# Shaping a minibinder against a GntR family transcriptional regulator

The binder covered a largely helical surface of its target, a DNA-binding GntR family transcriptional regulator from Actinomycetes. Leucines, isoleucines and alanines made part of this surface nonpolar, while acidic residues, arginines, threonines and a tyrosine offered polar partners. All structures and binding effects described here were computed, and none of the binders was made or assayed.

Target sequence: MRVRTRSPEEILEIYEARIALEATAAAGAAQRRSDFDLVRLARVHKSMIATASSDPAAMAEANRAVHEAIWAASHNGTIVDLLTRLNNHLTRYPQTTLSAPGRWDEAIAEHAEIIDAIGGRDADRAYGLAREHMTKARELRLRIYADTPDA

Starting binder, 68 residues: SILLGGITEQQLRDFLAEIFNHPDADENSYRAVRLALRLLIEFDGMPEEAIDLADEAWAERERRRAAQ

The binder met the target with its first two helices and nearby loops. Each mutant was built from, and compared with, the best design up to that point, called the template. Substitutions always refer to the binder.

1. Ile19→Gly + Phe43→Gln altered both helices. Ile19, in helix 1, had rested against target Ala20, Leu21 and Thr24, and Phe43, in helix 2, against target Arg6, Glu10 and His89. Predicted affinity fell, and the starting design remained the template. Glycine only grazed Thr24, and glutamine kept just His89. Lost nonpolar packing, perhaps with a helix loosened by glycine, was a plausible cause, though the two effects could not be separated.

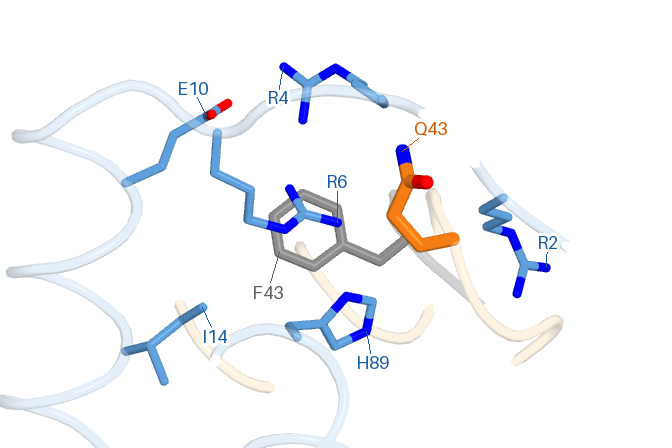
Phe43→Gln, with the old side chain in gray, the new one in orange, and target residues including Arg6, Glu10 and His89 in blue. Throughout, dashed lines are the polar contacts of just the one model drawn; only those that persist from model to model count as bonds in the text.

2. Asp24→Gln changed a residue in the loop between the helices that had scarcely reached target Tyr127 and Arg131. The modelled interaction got stronger, and this mutant became the template. Gln24 lay against Tyr127 and hydrogen-bonded to Arg131 and the backbone of target Asp124. Glutamine is longer than aspartate and can donate as well as accept hydrogen bonds, which probably let it bridge these partners without bringing a negative charge near Asp124.

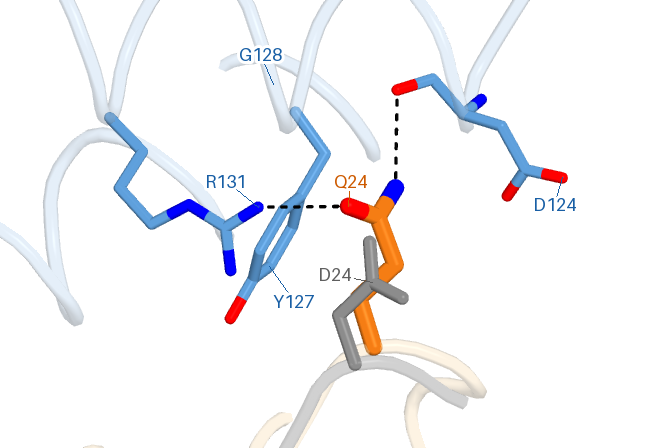
Asp24→Gln beside target Asp124, Tyr127 and Arg131.

3. Phe15→Trp enlarged a helix 1 ring that had touched target Leu21, Thr78, Ile79 and Leu82. The substitution was predicted to be harmful and was dropped. Tryptophan reached the same partners, while binder Ile19 lost target Ala20, suggesting that the extra bulk displaced the helix without adding useful packing.

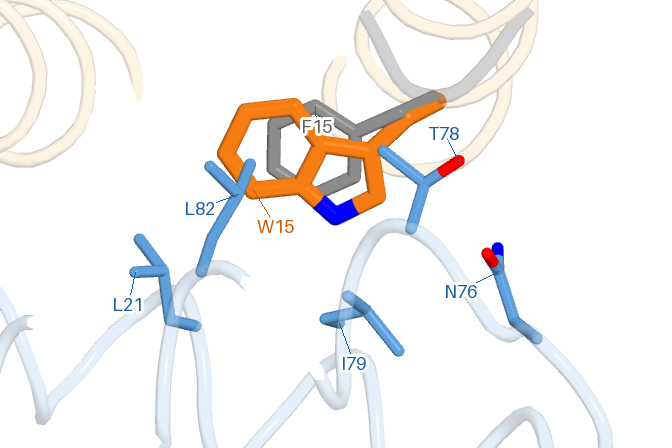
Phe15→Trp among target Leu21, Thr78, Ile79 and Leu82.

4. Leu35→Ser shortened a helix 2 side chain that had lain along target Glu13 and Glu16. It was predicted to be neutral, so the template stood. Serine only brushed Glu13, and contacts shifted elsewhere: binder Ala36 replaced Leu39 against target Leu86, and binder Asp44 gained a salt bridge to target Arg85. Either these shifts compensated or leucine had contributed little beside those charged residues.

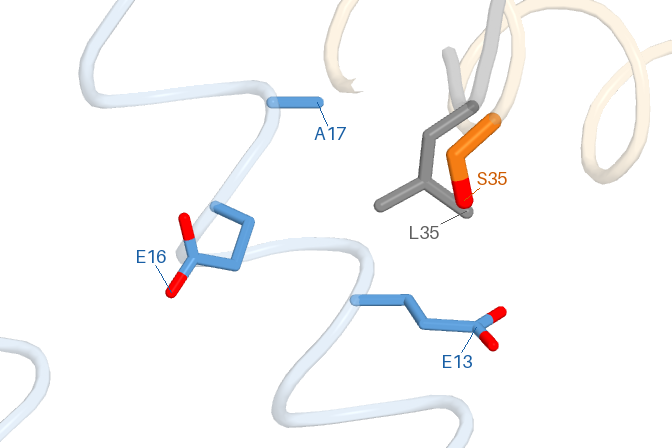
Leu35→Ser near target Glu13, Glu16 and Ala17.

5. Ala36→Trp put a large ring on helix 2, where alanine had made only glancing contact with target Ala17, Leu21 and Leu86. Predicted affinity fell sharply, and alanine stayed. Tryptophan pressed against those residues and target Leu82, but binder Ile19, Leu35 and Leu39 lost target Ala20, Glu16 and Glu13, respectively. The ring probably acted as a wedge: its chemistry suited the nonpolar patch, but there seemed to be too little room.

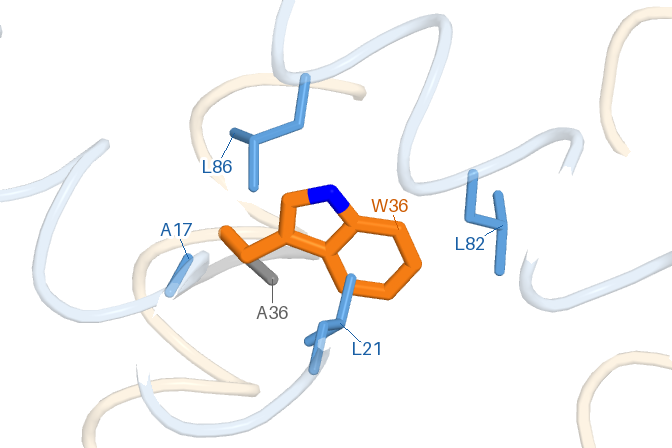
Ala36→Trp facing target Ala17, Leu21, Leu82 and Leu86.

6. Phe15→Tyr + Gln24→Val changed the ring beside target Leu21, Thr78, Ile79 and Leu82, along with the amide bonded to target Asp124 and Arg131. The pair was predicted to be strongly deleterious and was set aside. Tyrosine touched only target Gly77 and Thr78, and binder Ile19 lost target Ala20 and Leu21. Valine sat against target Asp124 and Tyr127, but its side chain cannot form hydrogen bonds. Both substitutions may have contributed.

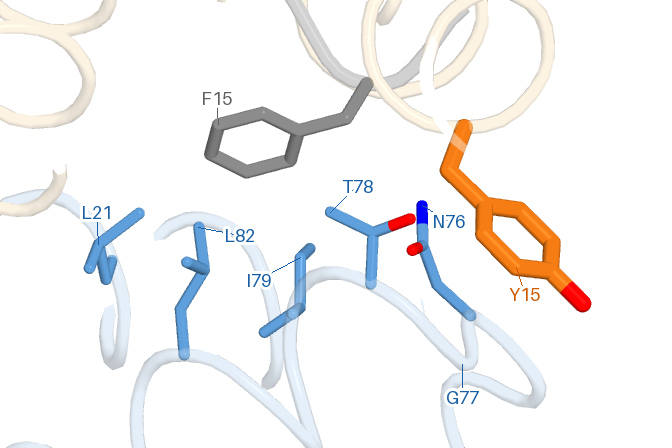
Phe15→Tyr with target Leu21, Gly77, Thr78, Ile79 and Leu82.

7. Ala25→Tyr enlarged a loop residue that had just skimmed target Tyr127. The modelled interaction got weaker, leaving the template unchanged. The new ring did settle against Tyr127, but in helix 1, Glu18 lost target Thr24 and Ile19 lost target Ala20 and Leu21. Accommodating the ring apparently cost more packing than it supplied.

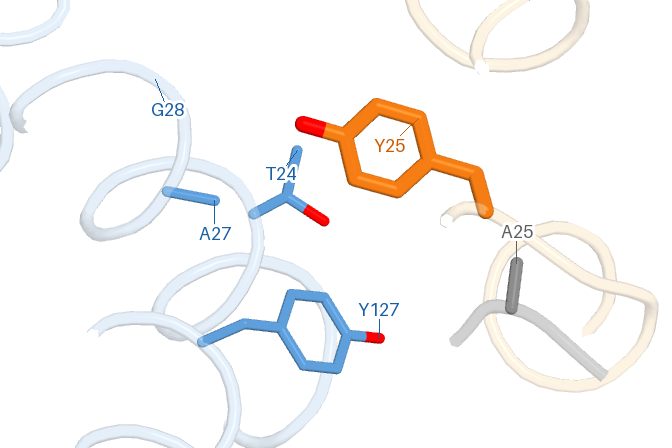
Ala25→Tyr near target Thr24, Ala27, Gly28 and Tyr127.

8. Phe15→Tyr, now alone, added a hydroxyl to the ring that had contacted target Leu21, Thr78, Ile79 and Leu82. It was expected to reduce affinity and was not kept. Tyrosine retained only Thr78, binder Ile19 again lost packing, and binder Gln24 lost its bond to target Asp124. A polar tip may have been hard to fit among the nonpolar residues. The larger penalty in mutant 6 implied that Gln24→Val had done harm of its own.

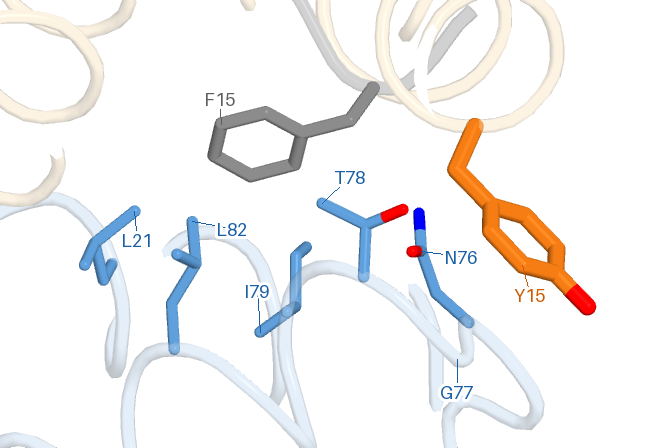
Phe15→Tyr beside target Leu21, Thr78, Ile79 and Leu82.

9. Glu42→Gln + Asp44→His removed two negative charges from helix 2. Glu42 had formed a salt bridge with target Arg4 while lying near the similarly charged target Glu10, and Asp44 had hydrogen-bonded to target His89. Predicted affinity fell, so both acids stayed. Gln42 found no lasting partner, although His44 bonded to target Arg85 and His89. Losing the salt bridge may have outweighed any relief from repulsion, but neither substitution was examined alone.

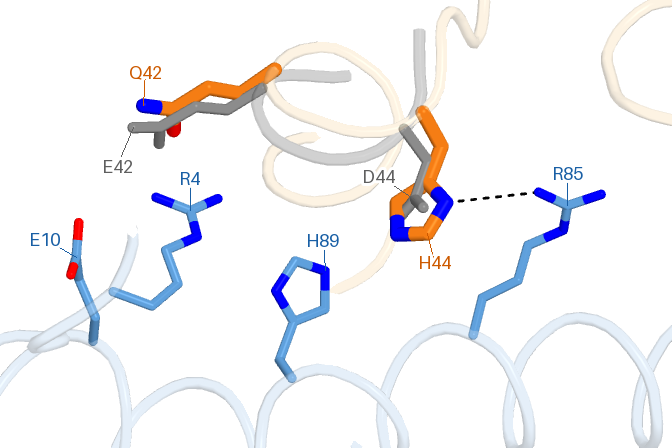
Glu42→Gln + Asp44→His with target Arg4, Glu10, Arg85 and His89.

10. Phe15→Ala removed the ring that had packed against target Leu21, Thr78, Ile79 and Leu82. Predicted affinity rose greatly, and the mutant became the template. Alanine touched only Thr78, and binder Ile19 lost target Ala20 and Leu21, so the contacts did not explain the gain. Together with the tryptophan and tyrosine results, it suggested that a ring here crowded the interface, and that touching more residues need not mean a better fit.

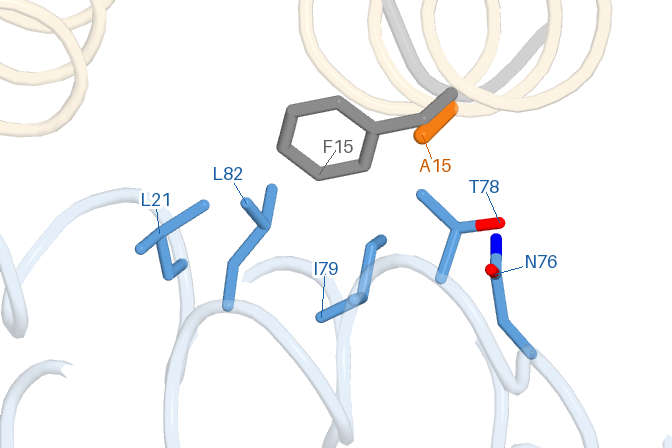
Phe15→Ala opposite target Leu21, Thr78, Ile79 and Leu82.

11. Leu35→Lys placed a positive charge where leucine had touched target Glu13 and Glu16. Predicted affinity was about the same, and leucine was retained. Lysine leaned on Glu13 without forming a salt bridge, while contacts elsewhere were both gained and lost. As with serine, the position seemed tolerant, perhaps because water could still surround the nearby charges.

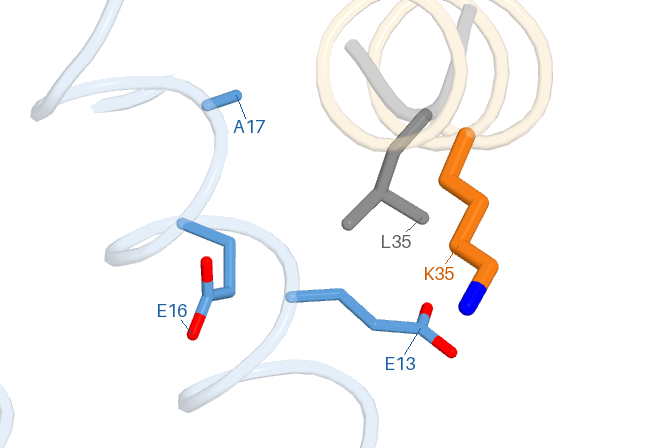
Leu35→Lys alongside target Glu13, Glu16 and Ala17.

12. Phe43→Ile replaced a ring that, in this template, had met target Arg6, Glu10, Ile14 and His89. The substitution was predicted to be deleterious and was discarded. Isoleucine kept Arg6 and His89, while binder Leu39 and Leu40 lost target Leu86 and Arg85, respectively. Isoleucine branches close to the backbone, a shape that may have disturbed this stretch of helix 2.

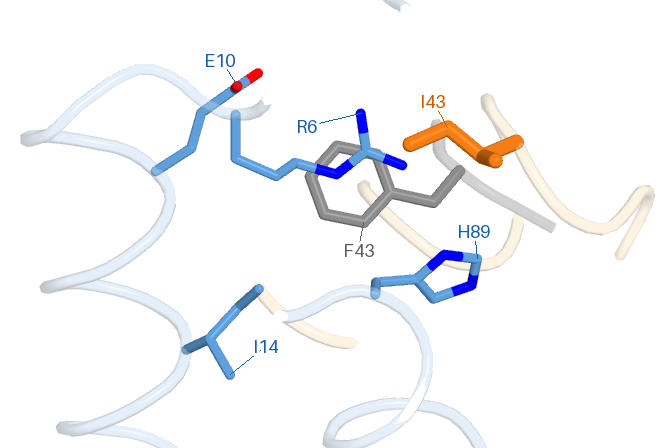
Phe43→Ile among target Arg6, Glu10, Ile14 and His89.

13. Ala15→Leu + Ser29→Asn enlarged two small residues. Ala15 had touched target Thr78, while Ser29, in helix 2, had hardly reached target Ala20 and Tyr127. The modelled interaction got weaker, and neither substitution was carried forward. Leucine added target Ile79 and asparagine hydrogen-bonded to Tyr127, gains that did not account for the result. Renewed crowding at position 15 was plausible, but asparagine could also have been responsible.

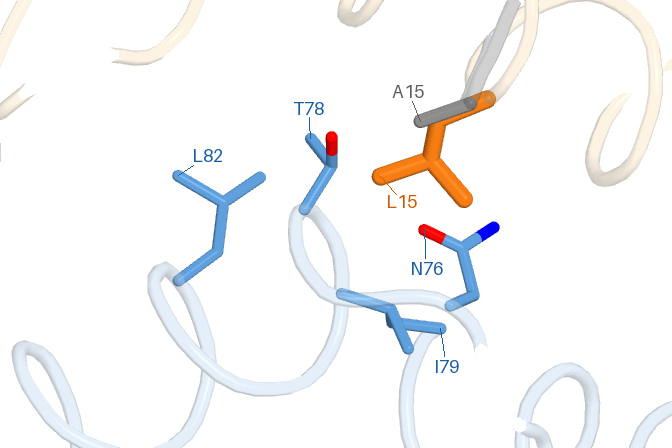
Ala15→Leu near target Asn76, Thr78, Ile79 and Leu82.

14. Glu18→Tyr exchanged a helix 1 residue that had rested on target Thr24, formed a salt bridge with target Arg32 and hydrogen-bonded to target Asn76. It was predicted to be harmless but offered no clear gain, so glutamate stayed. Tyrosine lay against target Thr24 and Ile79 and bonded to target Gln31. The new interactions presumably balanced the lost ones.

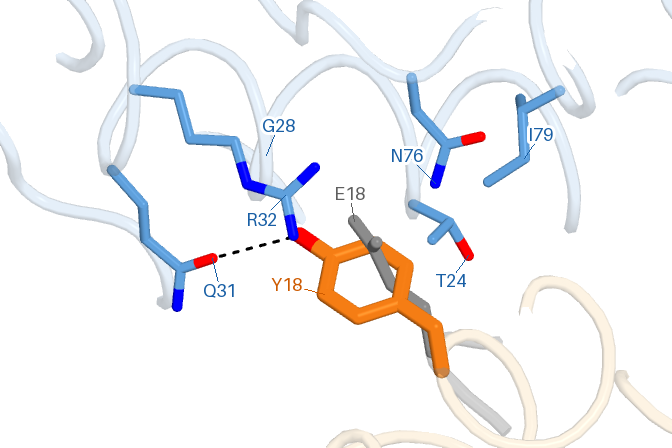
Glu18→Tyr with target Thr24, Gln31, Arg32, Asn76 and Ile79.

15. Ala15→His introduced a polar ring where alanine had contacted only target Thr78. It was expected to reduce affinity greatly, and the template was retained. Histidine touched target Asn76, Gly77 and Thr78 and hydrogen-bonded to both the side chain and backbone of Thr78, while binder Glu18 lost target Thr24. Those bonds probably could not repay the cost of fitting a ring here and stripping water from it.

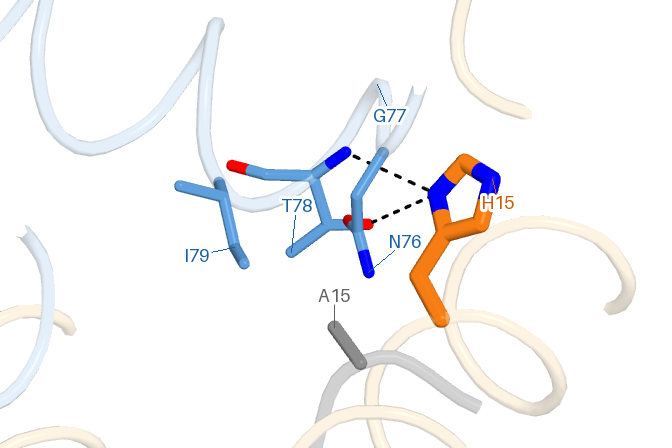
Ala15→His beside target Asn76, Gly77, Thr78 and Ile79.

16. Leu4→Ser + Gln24→Leu changed two loop residues. Leu4 had lain against target Arg85, and Gln24 had engaged target Asp124, Tyr127 and Arg131. The pair was predicted to be harmful and was dropped. Ser4 made a backbone hydrogen bond to Arg85, while Leu24 kept only the packing against Tyr127. As with valine, losing the amide's hydrogen bonds was a likely cost, although the substitution at position 4 may have shared the blame.

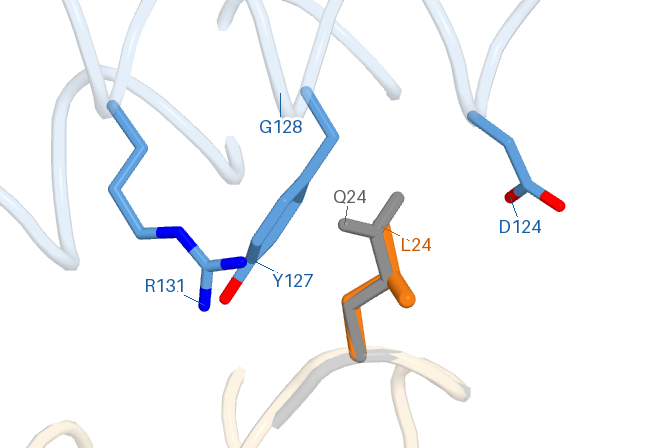
Gln24→Leu facing target Asp124, Tyr127 and Arg131.

17. Gln11→Ser + Ala32→Gln altered two lightly engaged positions. Gln11, in helix 1, had grazed target Thr78, and Ala32, in helix 2, had brushed target Glu16, Ala17 and Ala20. The pair was expected to enhance affinity and became the template. Ser11 hydrogen-bonded to Thr78. Gln32 stretched across target Glu16, Ile19 and Ala20, bonding to Glu16 and the Ala20 backbone. Each polar side chain seemed to have a suitable reach for its partners, but neither could be credited alone.

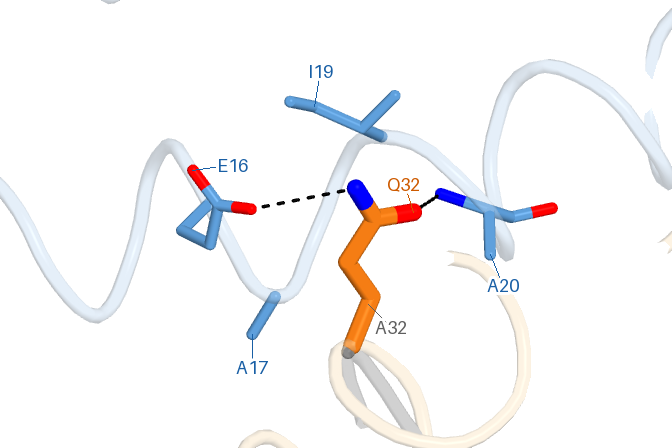
Ala32→Gln alongside target Glu16, Ala17, Ile19 and Ala20.

18. Phe43→Leu replaced the ring lying against target Arg6, Glu10, Ile14 and His89. It was predicted to be neutral, and the template kept phenylalanine. Leucine touched only His89, so lost contacts at this position could not by themselves explain the earlier isoleucine penalty. Leucine branches farther from the backbone and suits helices better, which may have mattered, although the templates also differed.

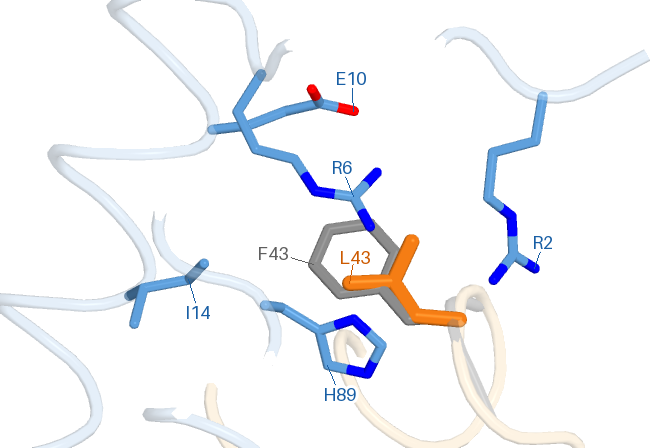
Phe43→Leu near target Arg6, Glu10, Ile14 and His89.

The best design overall was mutant 17, which carried Gln11→Ser + Phe15→Ala + Asp24→Gln + Ala32→Gln relative to the start. Its predicted affinity was far higher than that of the starting binder, and its interface was modelled with confidence.

Final binder: SILLGGITEQSLRDALAEIFNHPQADENSYRQVRLALRLLIEFDGMPEEAIDLADEAWAERERRRAAQ

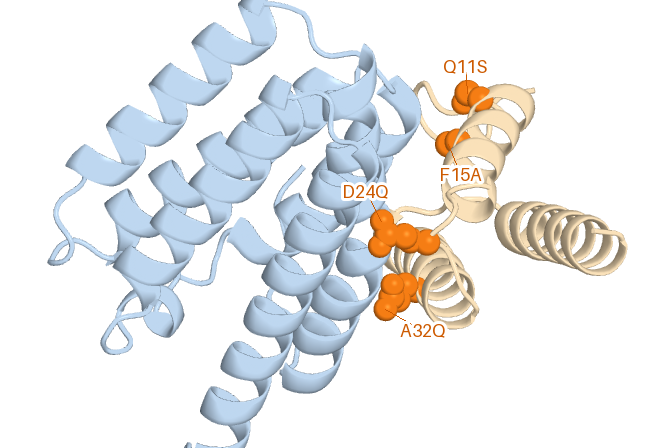
The final complex, with the target in pale blue, the binder in pale orange, and side chains that differ from the start as orange spheres.

Against this target, the predictions favored nonpolar packing supported by well-placed hydrogen bonds. Binder Ile7, Ile19, Leu39 and Leu40 covered target Ile14, Ile79, Leu82 and Leu86, although none was varied alone. Glutamine was favored at binder position 24, where it reached target Asp124, Tyr127 and Arg131. Binder Ser11 and Gln32 were favored as a pair, bonding to target Thr78 and to target Glu16 and Ala20, respectively. Position 43 accepted phenylalanine or leucine, position 18 glutamate or tyrosine, and position 35 leucine, serine or lysine.

The strongest predicted preference was for alanine over the bulkier residues tried at binder positions 15 and 36. The predictions also argued against tyrosine at 25, isoleucine at 43 and a nonpolar residue at 24 and, on the evidence of paired substitutions only, against glycine at 19 with glutamine at 43, or removing the acids at 42 and 44. They favored side chains that reached their partners while apparently leaving both helices room to settle against the target.